A tryptophan, bulky and able to donate a hydrogen bond, sits on a helix of our target, a DUF1642 domain-containing protein. Around it lie phenylalanines, charged side chains and a glycine-rich loop. What should a helical, 65-residue minibinder offer such a surface?

Target sequence: MAWRTRKMTKFEEELSSLPVSKITNYGDYWNKAQLLTVFKDWQPQQALPVVPEDVDKAIKYLKTQNNFATLSDFDDILTEKGFWWLNDFQFKDRRFGFGGLNNKLFILSHLAVTGYEVEKPQVEKPQMFYLREKNTGHYLRKTGNNEYKITPHYSNDYDEKYMHYKFTQQEIDSMETGSYEQIEVEK

Starting binder: SDEEDEEIMKDIAGDSIDDLKELIKINKRYVKKLKKEGEGNSPKGKFYKKYVRLYKKMLDIKLSQ

The two are predicted to dock like this:
Amino acid sequence: MAWRTRKMTKFEEELSSLPVSKITNYGDYWNKAQLLTVFKDWQPQQALPVVPEDVDKAIKYLKTQNNFATLSDFDDILTEKGFWWLNDFQFKDRRFGFGGLNNKLFILSHLAVTGYEVEKPQVEKPQMFYLREKNTGHYLRKTGNNEYKITPHYSNDYDEKYMHYKFTQQEIDSMETGSYEQIEVEK
Amino acid sequence: SDEEDEEIMKDIAGDSIDDLKELIKINKRYVKKLKKEGEGNSPKGKFYKKYVRLYKKMLDIKLSQ
């Protein structure tokens, strides 16, 4: 790789004209030269990164605060999901450095300039039901393919692959459930 | 590597004592999540264990000043 003075891209010129926010503690500022180095080969992407809703809110907050923020400022905005998303972004793209609030703010500012899409809501899981016999209070349990037994208790299934006590409406509609009542599983 | 660790230490040197404490807490939870998913010793798991270690090191430095 040859190192020499190179012409800045339009993106680099635009980015270099932005005010750099200083965050008040040690190391809370962005290095302009670092930003220009990171973006030297940047091109418009065919596909934009998809961010969680809280990351979108954090980017918008930074715009309103002239790119100034502390971790405390983000306490009400970033959830653990957004923070983990930023961690994963840093892991996958080492150009943004490792850890620290400064590198996360760097990512957010980069996204504000380059663009992004917001994660669509996940498809809602269908409502599930327990089947409890009206007279005994006992529950129907799946034991195999179209095999069932009755137990006095149910357990929570933490792995969706092994839902012994939980039935969809479609499954219930295909069964003769006469004396059983449907009890909604908490979502 | 020692060089990667030093770059991370430079990056986090500006974080306050309060911020370092919160970053340790959050990233420890992430490591626990990765362990439950069977990824505790994966490249990602090792990477975030390093983060936790280095945040603690920086916190110790700042507390000793």
């Amino acid at each position: 790789m040859a190192w020499r003075t190179r012409k800045m891209t339009k993106f680099e010129e635009e980015l270099s004209s932005l005010p750099v926010s200083k965050i008040t503690n040690y190391g809370d500022y962005w290095n302009k030269a670092q930003l220009l180095t990171v973006f030297k080969d940047w091109q418009p992407q065919q596909a934009l990164p998809v961010v969680p809703e809280d990351v979108d809110k954090a980017i918008k907050y930074l715009k309103t605060q002239n790119n100034f923020a502390t971790l405390s400022d983000f306490d009400d905005i970033l959830t653990e999901k957004g923070f983990w998303w930023l961690n994963d972004f840093q892991f996958k793209d080492r150009r943004f450095g490792f850890g620290g609030l400064n590198n996360k703010l760097f990512i957010l500012s980069h996204l504000a300039v380059t663009g992004y899409e917001v994660e669509k809501p996940q498809v809602e899981k269908p409502q599930m039901f327990y089947l409890r016999e009206k007279n005994t209070g006992h529950y129907l349990r799946k034991t195999g393919n179209n095999e069932y037994k009755i137990t006095p208790h149910y357990s929570n299934d933490y792995d969706e692959k092994y839902m012994h006590y939980k039935f969809t409406q479609q499954e219930i509609d295909s069964m003769e459930t006469g004396s059983y009542e449907q009890i909604e599983v908490e979502k | 590597s020692d060089e990667e660790d030093e770059e991370i230490m430079k990056d986090i040197a500006g974080d306050s004592i309060d911020d370092l404490k919160e970053l340790i807490k959050i990233n420890k939870r992430y490591v626990k999540k990765l362990k439950k998913e069977g990824e505790g010793n994966s490249p990602k798991g090792k990477f975030y264990k390093k983060y936790v270690r280095l945040y603690k090191k920086m916190l110790d430095i700042k507390l000793s000043q």

All structures and binding effects here are computed, and only experiments could confirm them. Each step makes one change to the incumbent, the best binder so far.

## Step 1: E22L

E22, on the binder's second helix, rests against the target's L71. Would the E22L variant outcompete the starting design?

Prediction: Yes, plausibly by a wide margin. Leucine keeps the L71 contact, and a hydrocarbon probably suits that nonpolar neighbour better than a carboxylate does. Elsewhere, binder Y30 gains a contact with target N87, while a few others lapse. E22L is carried forward.

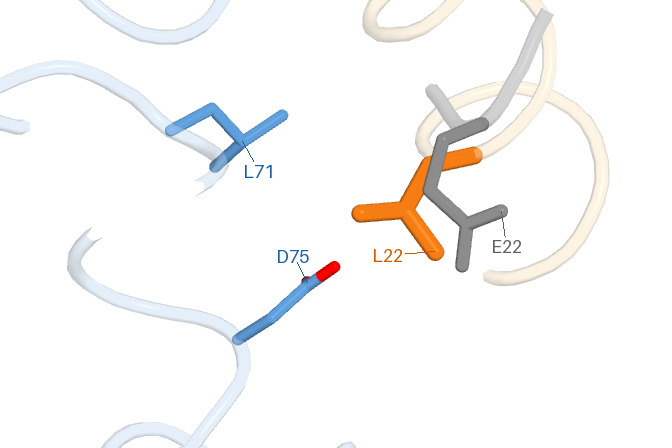
E22L beside target L71 and D75, with the old side chain gray, the new one orange and target residues blue. Throughout, dashed lines are the polar contacts of just the one model drawn; some don't hold up in repeat predictions, and the text doesn't count them.

## Step 2: Y30I

Further along that helix, Y30 touches target W84 and N87 and hydrogen-bonds to D88. What is the expected outcome of Y30I?

Prediction: Probably much diminished binding. No reliable bound arrangement emerges. Isoleucine has neither ring nor hydroxyl, so both packing and hydrogen bonding likely suffer.

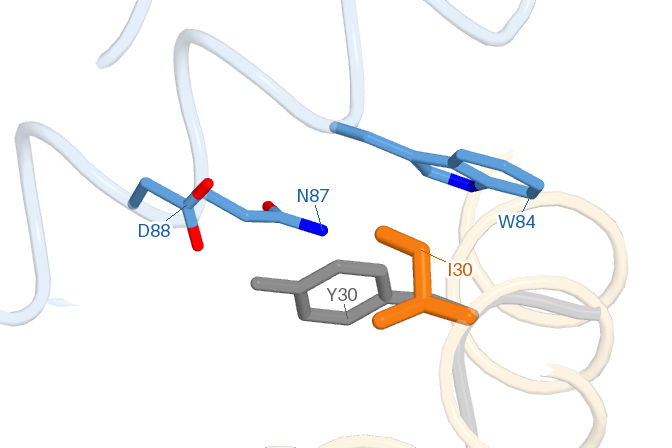
Y30I laid onto the earlier pose, with target W84, N87 and D88.

## Step 3: Y30V

Y30V replaces the same tyrosine, the partner of target W84, N87 and D88. Should it go into affinity maturation?

Prediction: No; it seems to undermine binding severely. The binder's placement is uncertain. Short, beta-branched valine presumably cannot span the gap that tyrosine fills.

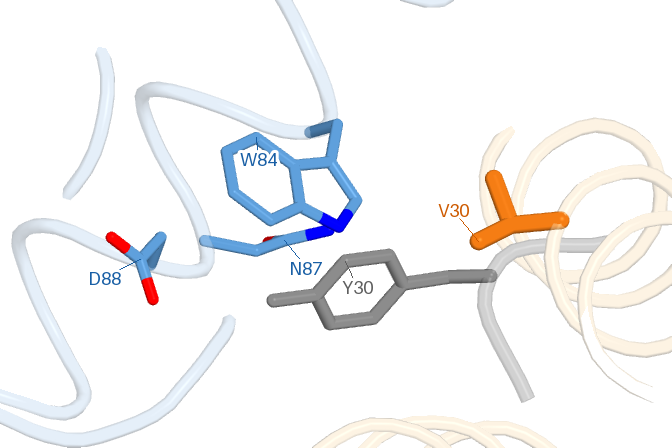
Y30V with target W84, N87 and D88.

## Step 4: K44Y

K44, on the binder's third helix, forms a salt bridge with target D88 and leans on F91. Is binding impaired by K44Y?

Prediction: Yes, impaired. Tyrosine touches target W84 and hydrogen-bonds to D88, but the binder shifts, and its N27 loses a hydrogen bond to target N87. The new contacts apparently do not repay the lost ones.

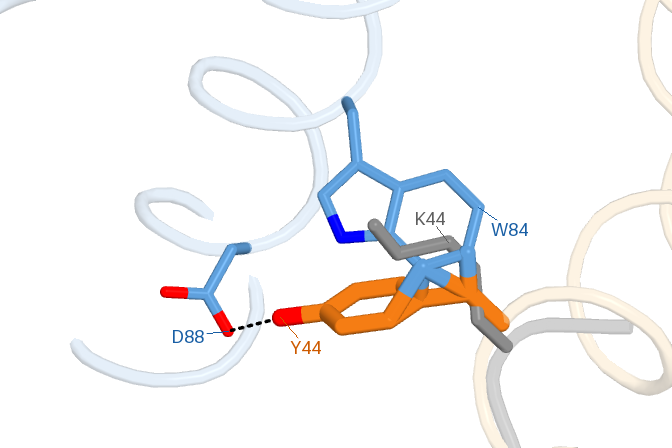
K44Y with target W84 and D88, the old binder laid onto the new pose.

## Step 5: I8R

I8, on the binder's first helix, lies against F98 in the target's loop. Is the I8R variant a stronger binder?

Prediction: No, it is weaker. Arginine still reaches F98, but binder Y51 and Y55 lose hydrogen bonds to the loop's backbone. A long, charged side chain may disturb the fit there.

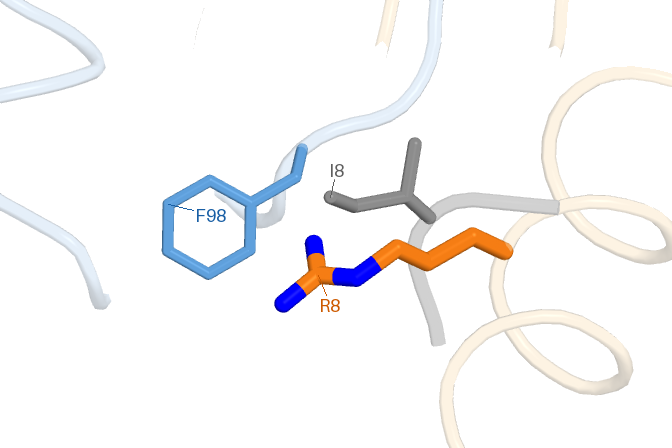
I8R with target F98.

## Step 6: K44F

Return to binder K44, which pairs with target D88 and touches F91. How does K44F stack up against the incumbent?

Prediction: Far behind it. The model finds no dependable pose. Lysine offers D88 a charge and tyrosine a hydroxyl, whereas phenylalanine offers neither, which may explain their order.

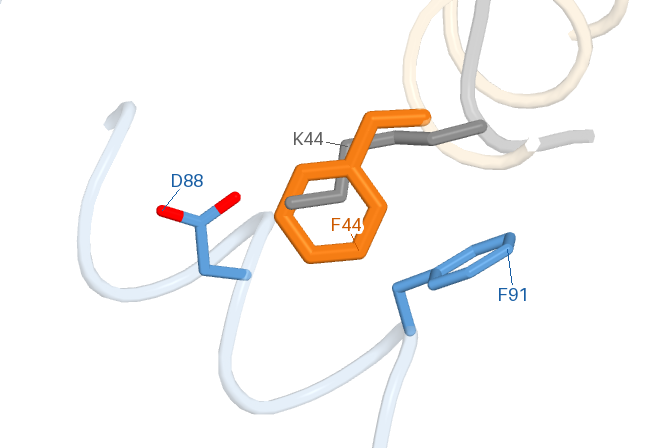
K44F laid onto the earlier pose, with target D88 and F91.

## Step 7: Y48T

Y48, on the binder's third helix, hydrogen-bonds to the backbone of target N87 and nestles against N87 and F91. Would Y48T outcompete the incumbent?

Prediction: No, plausibly it would lose badly. Threonine makes no lasting contact with the target, probably because its hydroxyl sits on too short a side chain.

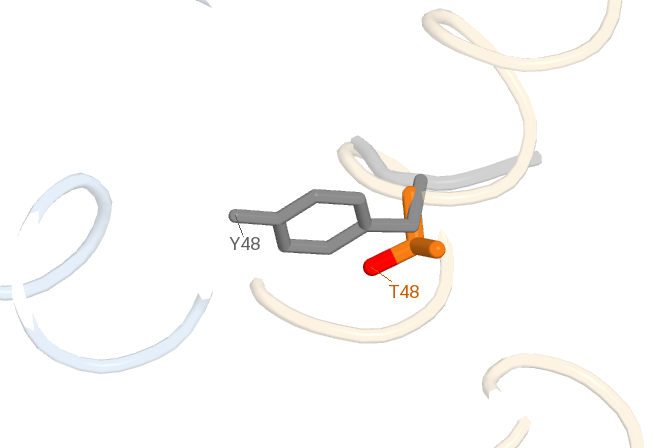
Y48T, with the old binder laid onto the new pose.

## Step 8: R29V

On the binder's second helix, R29 lies along target E80 and forms a salt bridge with it. What should we expect of R29V?

Prediction: Probably a steep drop in binding. The complex cannot be placed with confidence. Valine lacks both the charge and the reach that E80 seems to need.

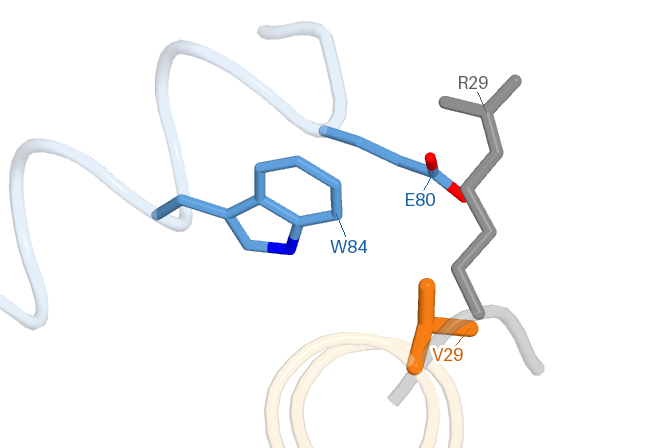
R29V with target E80 and W84.

## Step 9: Y48H

Y48H puts a smaller ring where the binder's tyrosine meets target N87 and F91. Does it belong in affinity maturation?

Prediction: No; it seems to weaken binding greatly. No trustworthy pose results. Histidine can hydrogen-bond, but likely falls short of the N87 backbone.

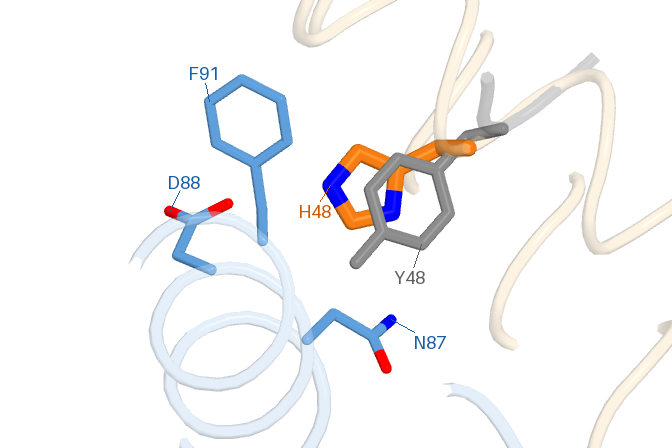
Y48H with target N87, D88 and F91.

## Step 10: R29H

Consider again binder R29 and its salt bridge to target E80. Is binding impaired by R29H?

Prediction: Yes, heavily. The binding geometry is left unresolved. Histidine is shorter than arginine and mostly uncharged at neutral pH, so, like valine, it probably cannot sustain the bridge.

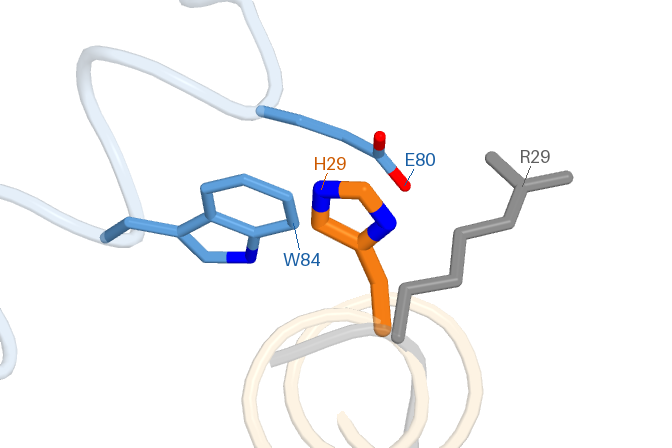
R29H laid onto the earlier pose, with target E80 and W84.

## Step 11: Y30N

Y30N substitutes a small amide for the ring that contacts target W84, N87 and D88. Is this variant a stronger binder?

Prediction: No, it is far weaker. It has no convincing docked position. Polarity alone seems insufficient without tyrosine's length and packing surface.

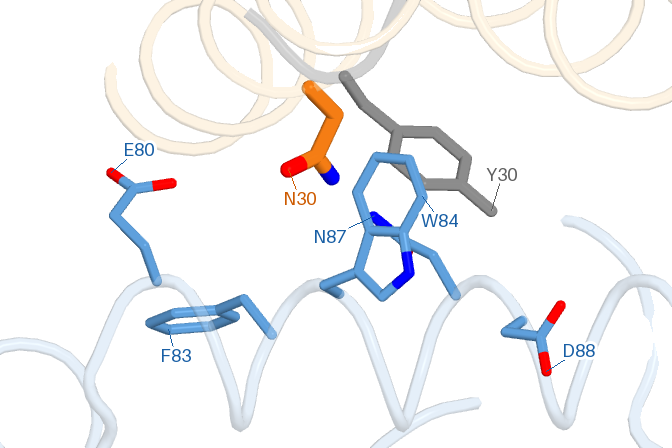
Y30N with target E80, F83, W84, N87 and D88.

## Step 12: Y51Q

Y51, on the binder's third helix, touches target F98 and hydrogen-bonds to the backbone of F98 and G99. How does Y51Q compare with the incumbent?

Prediction: Roughly level. Glutamine keeps the bond to the F98 backbone, and binder E7 now touches F98. A neutral hydrogen-bond donor may be enough here. The incumbent keeps Y51.

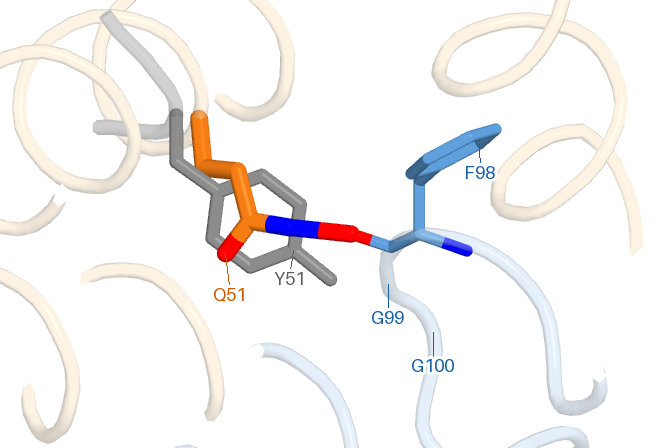
Y51Q with target F98, G99 and G100.

## Step 13: L23K

L23, on the binder's second helix, sits against target F83 and G100. Would L23K outcompete the incumbent?

Prediction: No, plausibly it would lose by a long way. No clear pose is found. One possible reason is that lysine brings positive charge near the target's K104.

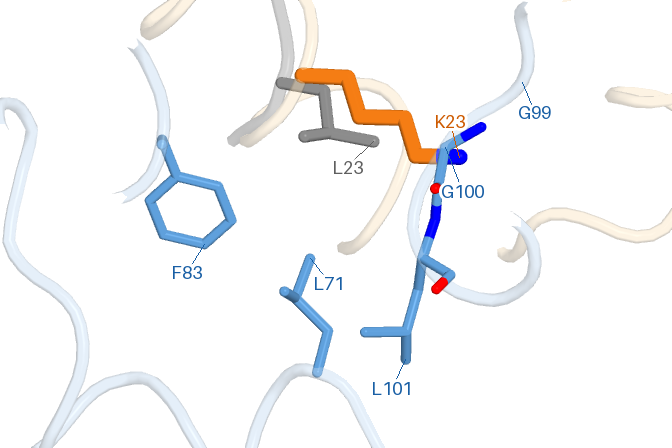
L23K laid onto the earlier pose, with target L71, F83, G99, G100 and L101.

## Step 14: L23E

L23E puts an acid in place of that same leucine beside target F83 and G100. What is the expected outcome?

Prediction: Probably improved binding. Glutamate forms a salt bridge with target K104 and a hydrogen bond with N87, while binder L22 now reaches target F83. The contrast with lysine suggests that the sign of the charge matters, even at a position that looks hydrophobic. The incumbent becomes E22L+L23E.

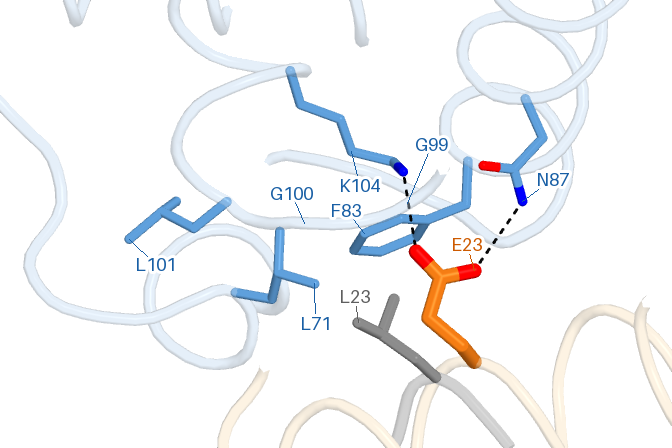
L23E with target residues including F83, N87 and K104.

## Step 15: Y51K

In this incumbent, Y51 touches target F98 and hydrogen-bonds to the G99 backbone. Should Y51K go into affinity maturation?

Prediction: No; it seems to undermine binding. Lysine bonds to the F98 backbone but sits close to target K104, and binder E23 loses its hydrogen bond to target N87. Repulsion between the lysines is the likely cost.

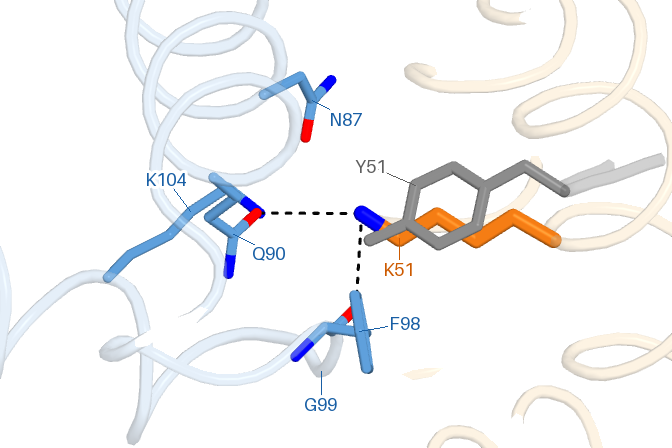
Y51K with target N87, Q90, F98, G99 and K104.

## Step 16: Y51F

Y51F keeps the ring that meets target F98 and removes the hydroxyl that bonds to G99. Is binding impaired?

Prediction: Yes, impaired. Phenylalanine rests against both residues, but its side chain cannot hydrogen-bond to them. Together with the glutamine result, this suggests that the donor matters more than the ring.

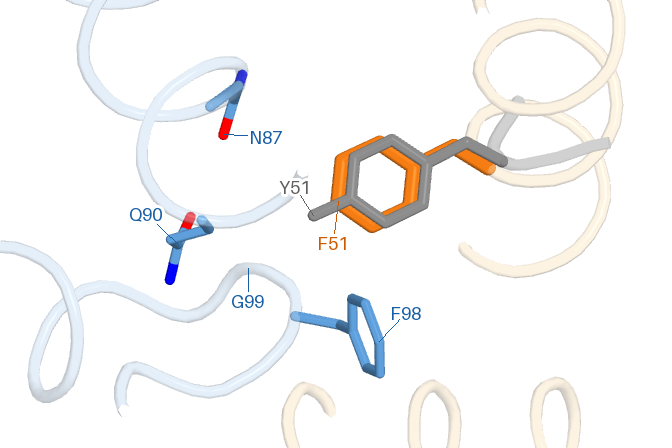
Y51F with target N87, Q90, F98 and G99.

## Step 17: D19E

D19, early in the binder's second helix, touches target L71. Is the D19E variant a stronger binder?

Prediction: Yes, stronger. Glutamate keeps that contact and adds a hydrogen bond to the backbone of target L101. The charge is unchanged, so the reach of an extra methylene probably explains the gain. D19E joins the incumbent.

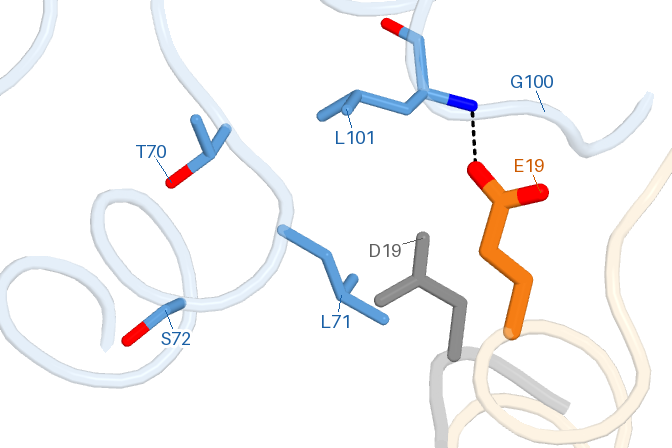
D19E with target T70, L71, S72, G100 and L101.

## Step 18: Y30L

Binder Y30 now lies against target W84 and D88, still hydrogen-bonding to D88. How does Y30L stack up against the incumbent?

Prediction: Behind it. Leucine holds on to W84 but loses D88. The setback is milder than those of isoleucine, valine and asparagine, perhaps because leucine is both nonpolar and comfortable in a helix, though the incumbent has also changed. Y30 stays.

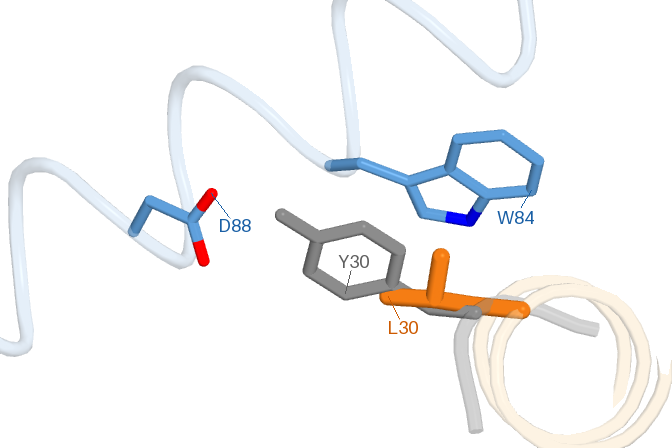
Y30L with target W84 and D88.

## What does this target want?

The best design overall is D19E+E22L+L23E, predicted to bind far better than the start.

Final binder: SDEEDEEIMKDIAGDSIDELKLEIKINKRYVKKLKKEGEGNSPKGKFYKKYVRLYKKMLDIKLSQ

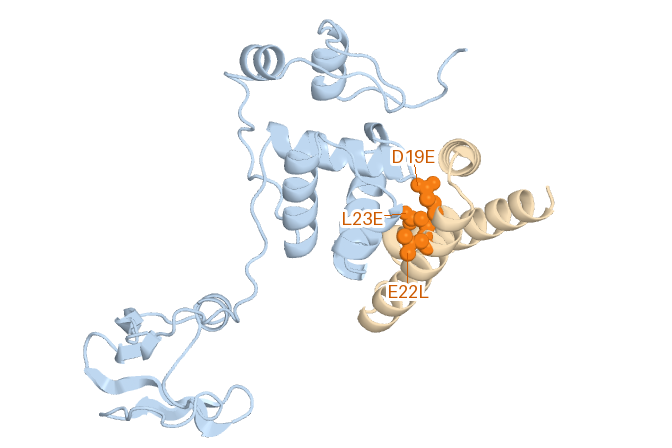
The final complex, with the target pale blue, the binder pale orange and the side chains of D19E+E22L+L23E as orange spheres.

On the binder's second helix, the predictions favor leucine at 22, near target L71 and F83, flanked by glutamates: one at 19 to reach the L101 backbone, and one at 23 to engage N87 and K104. They also favor arginine at 29 for target E80, and tyrosine at 30 for W84 and D88.

On the third helix, they favor lysine at 44 for target D88, tyrosine at 48 to reach the N87 backbone, and a neutral donor at 51, tyrosine or glutamine, for the target's loop. On the first helix, isoleucine at 8 is preferred to arginine against target F98.

The predictions argue against shortening the tyrosines at 30 and 48, giving up the salt bridges at 29 and 44, removing the donor at 51, or placing positive charge at 23 or 51, near the target's K104.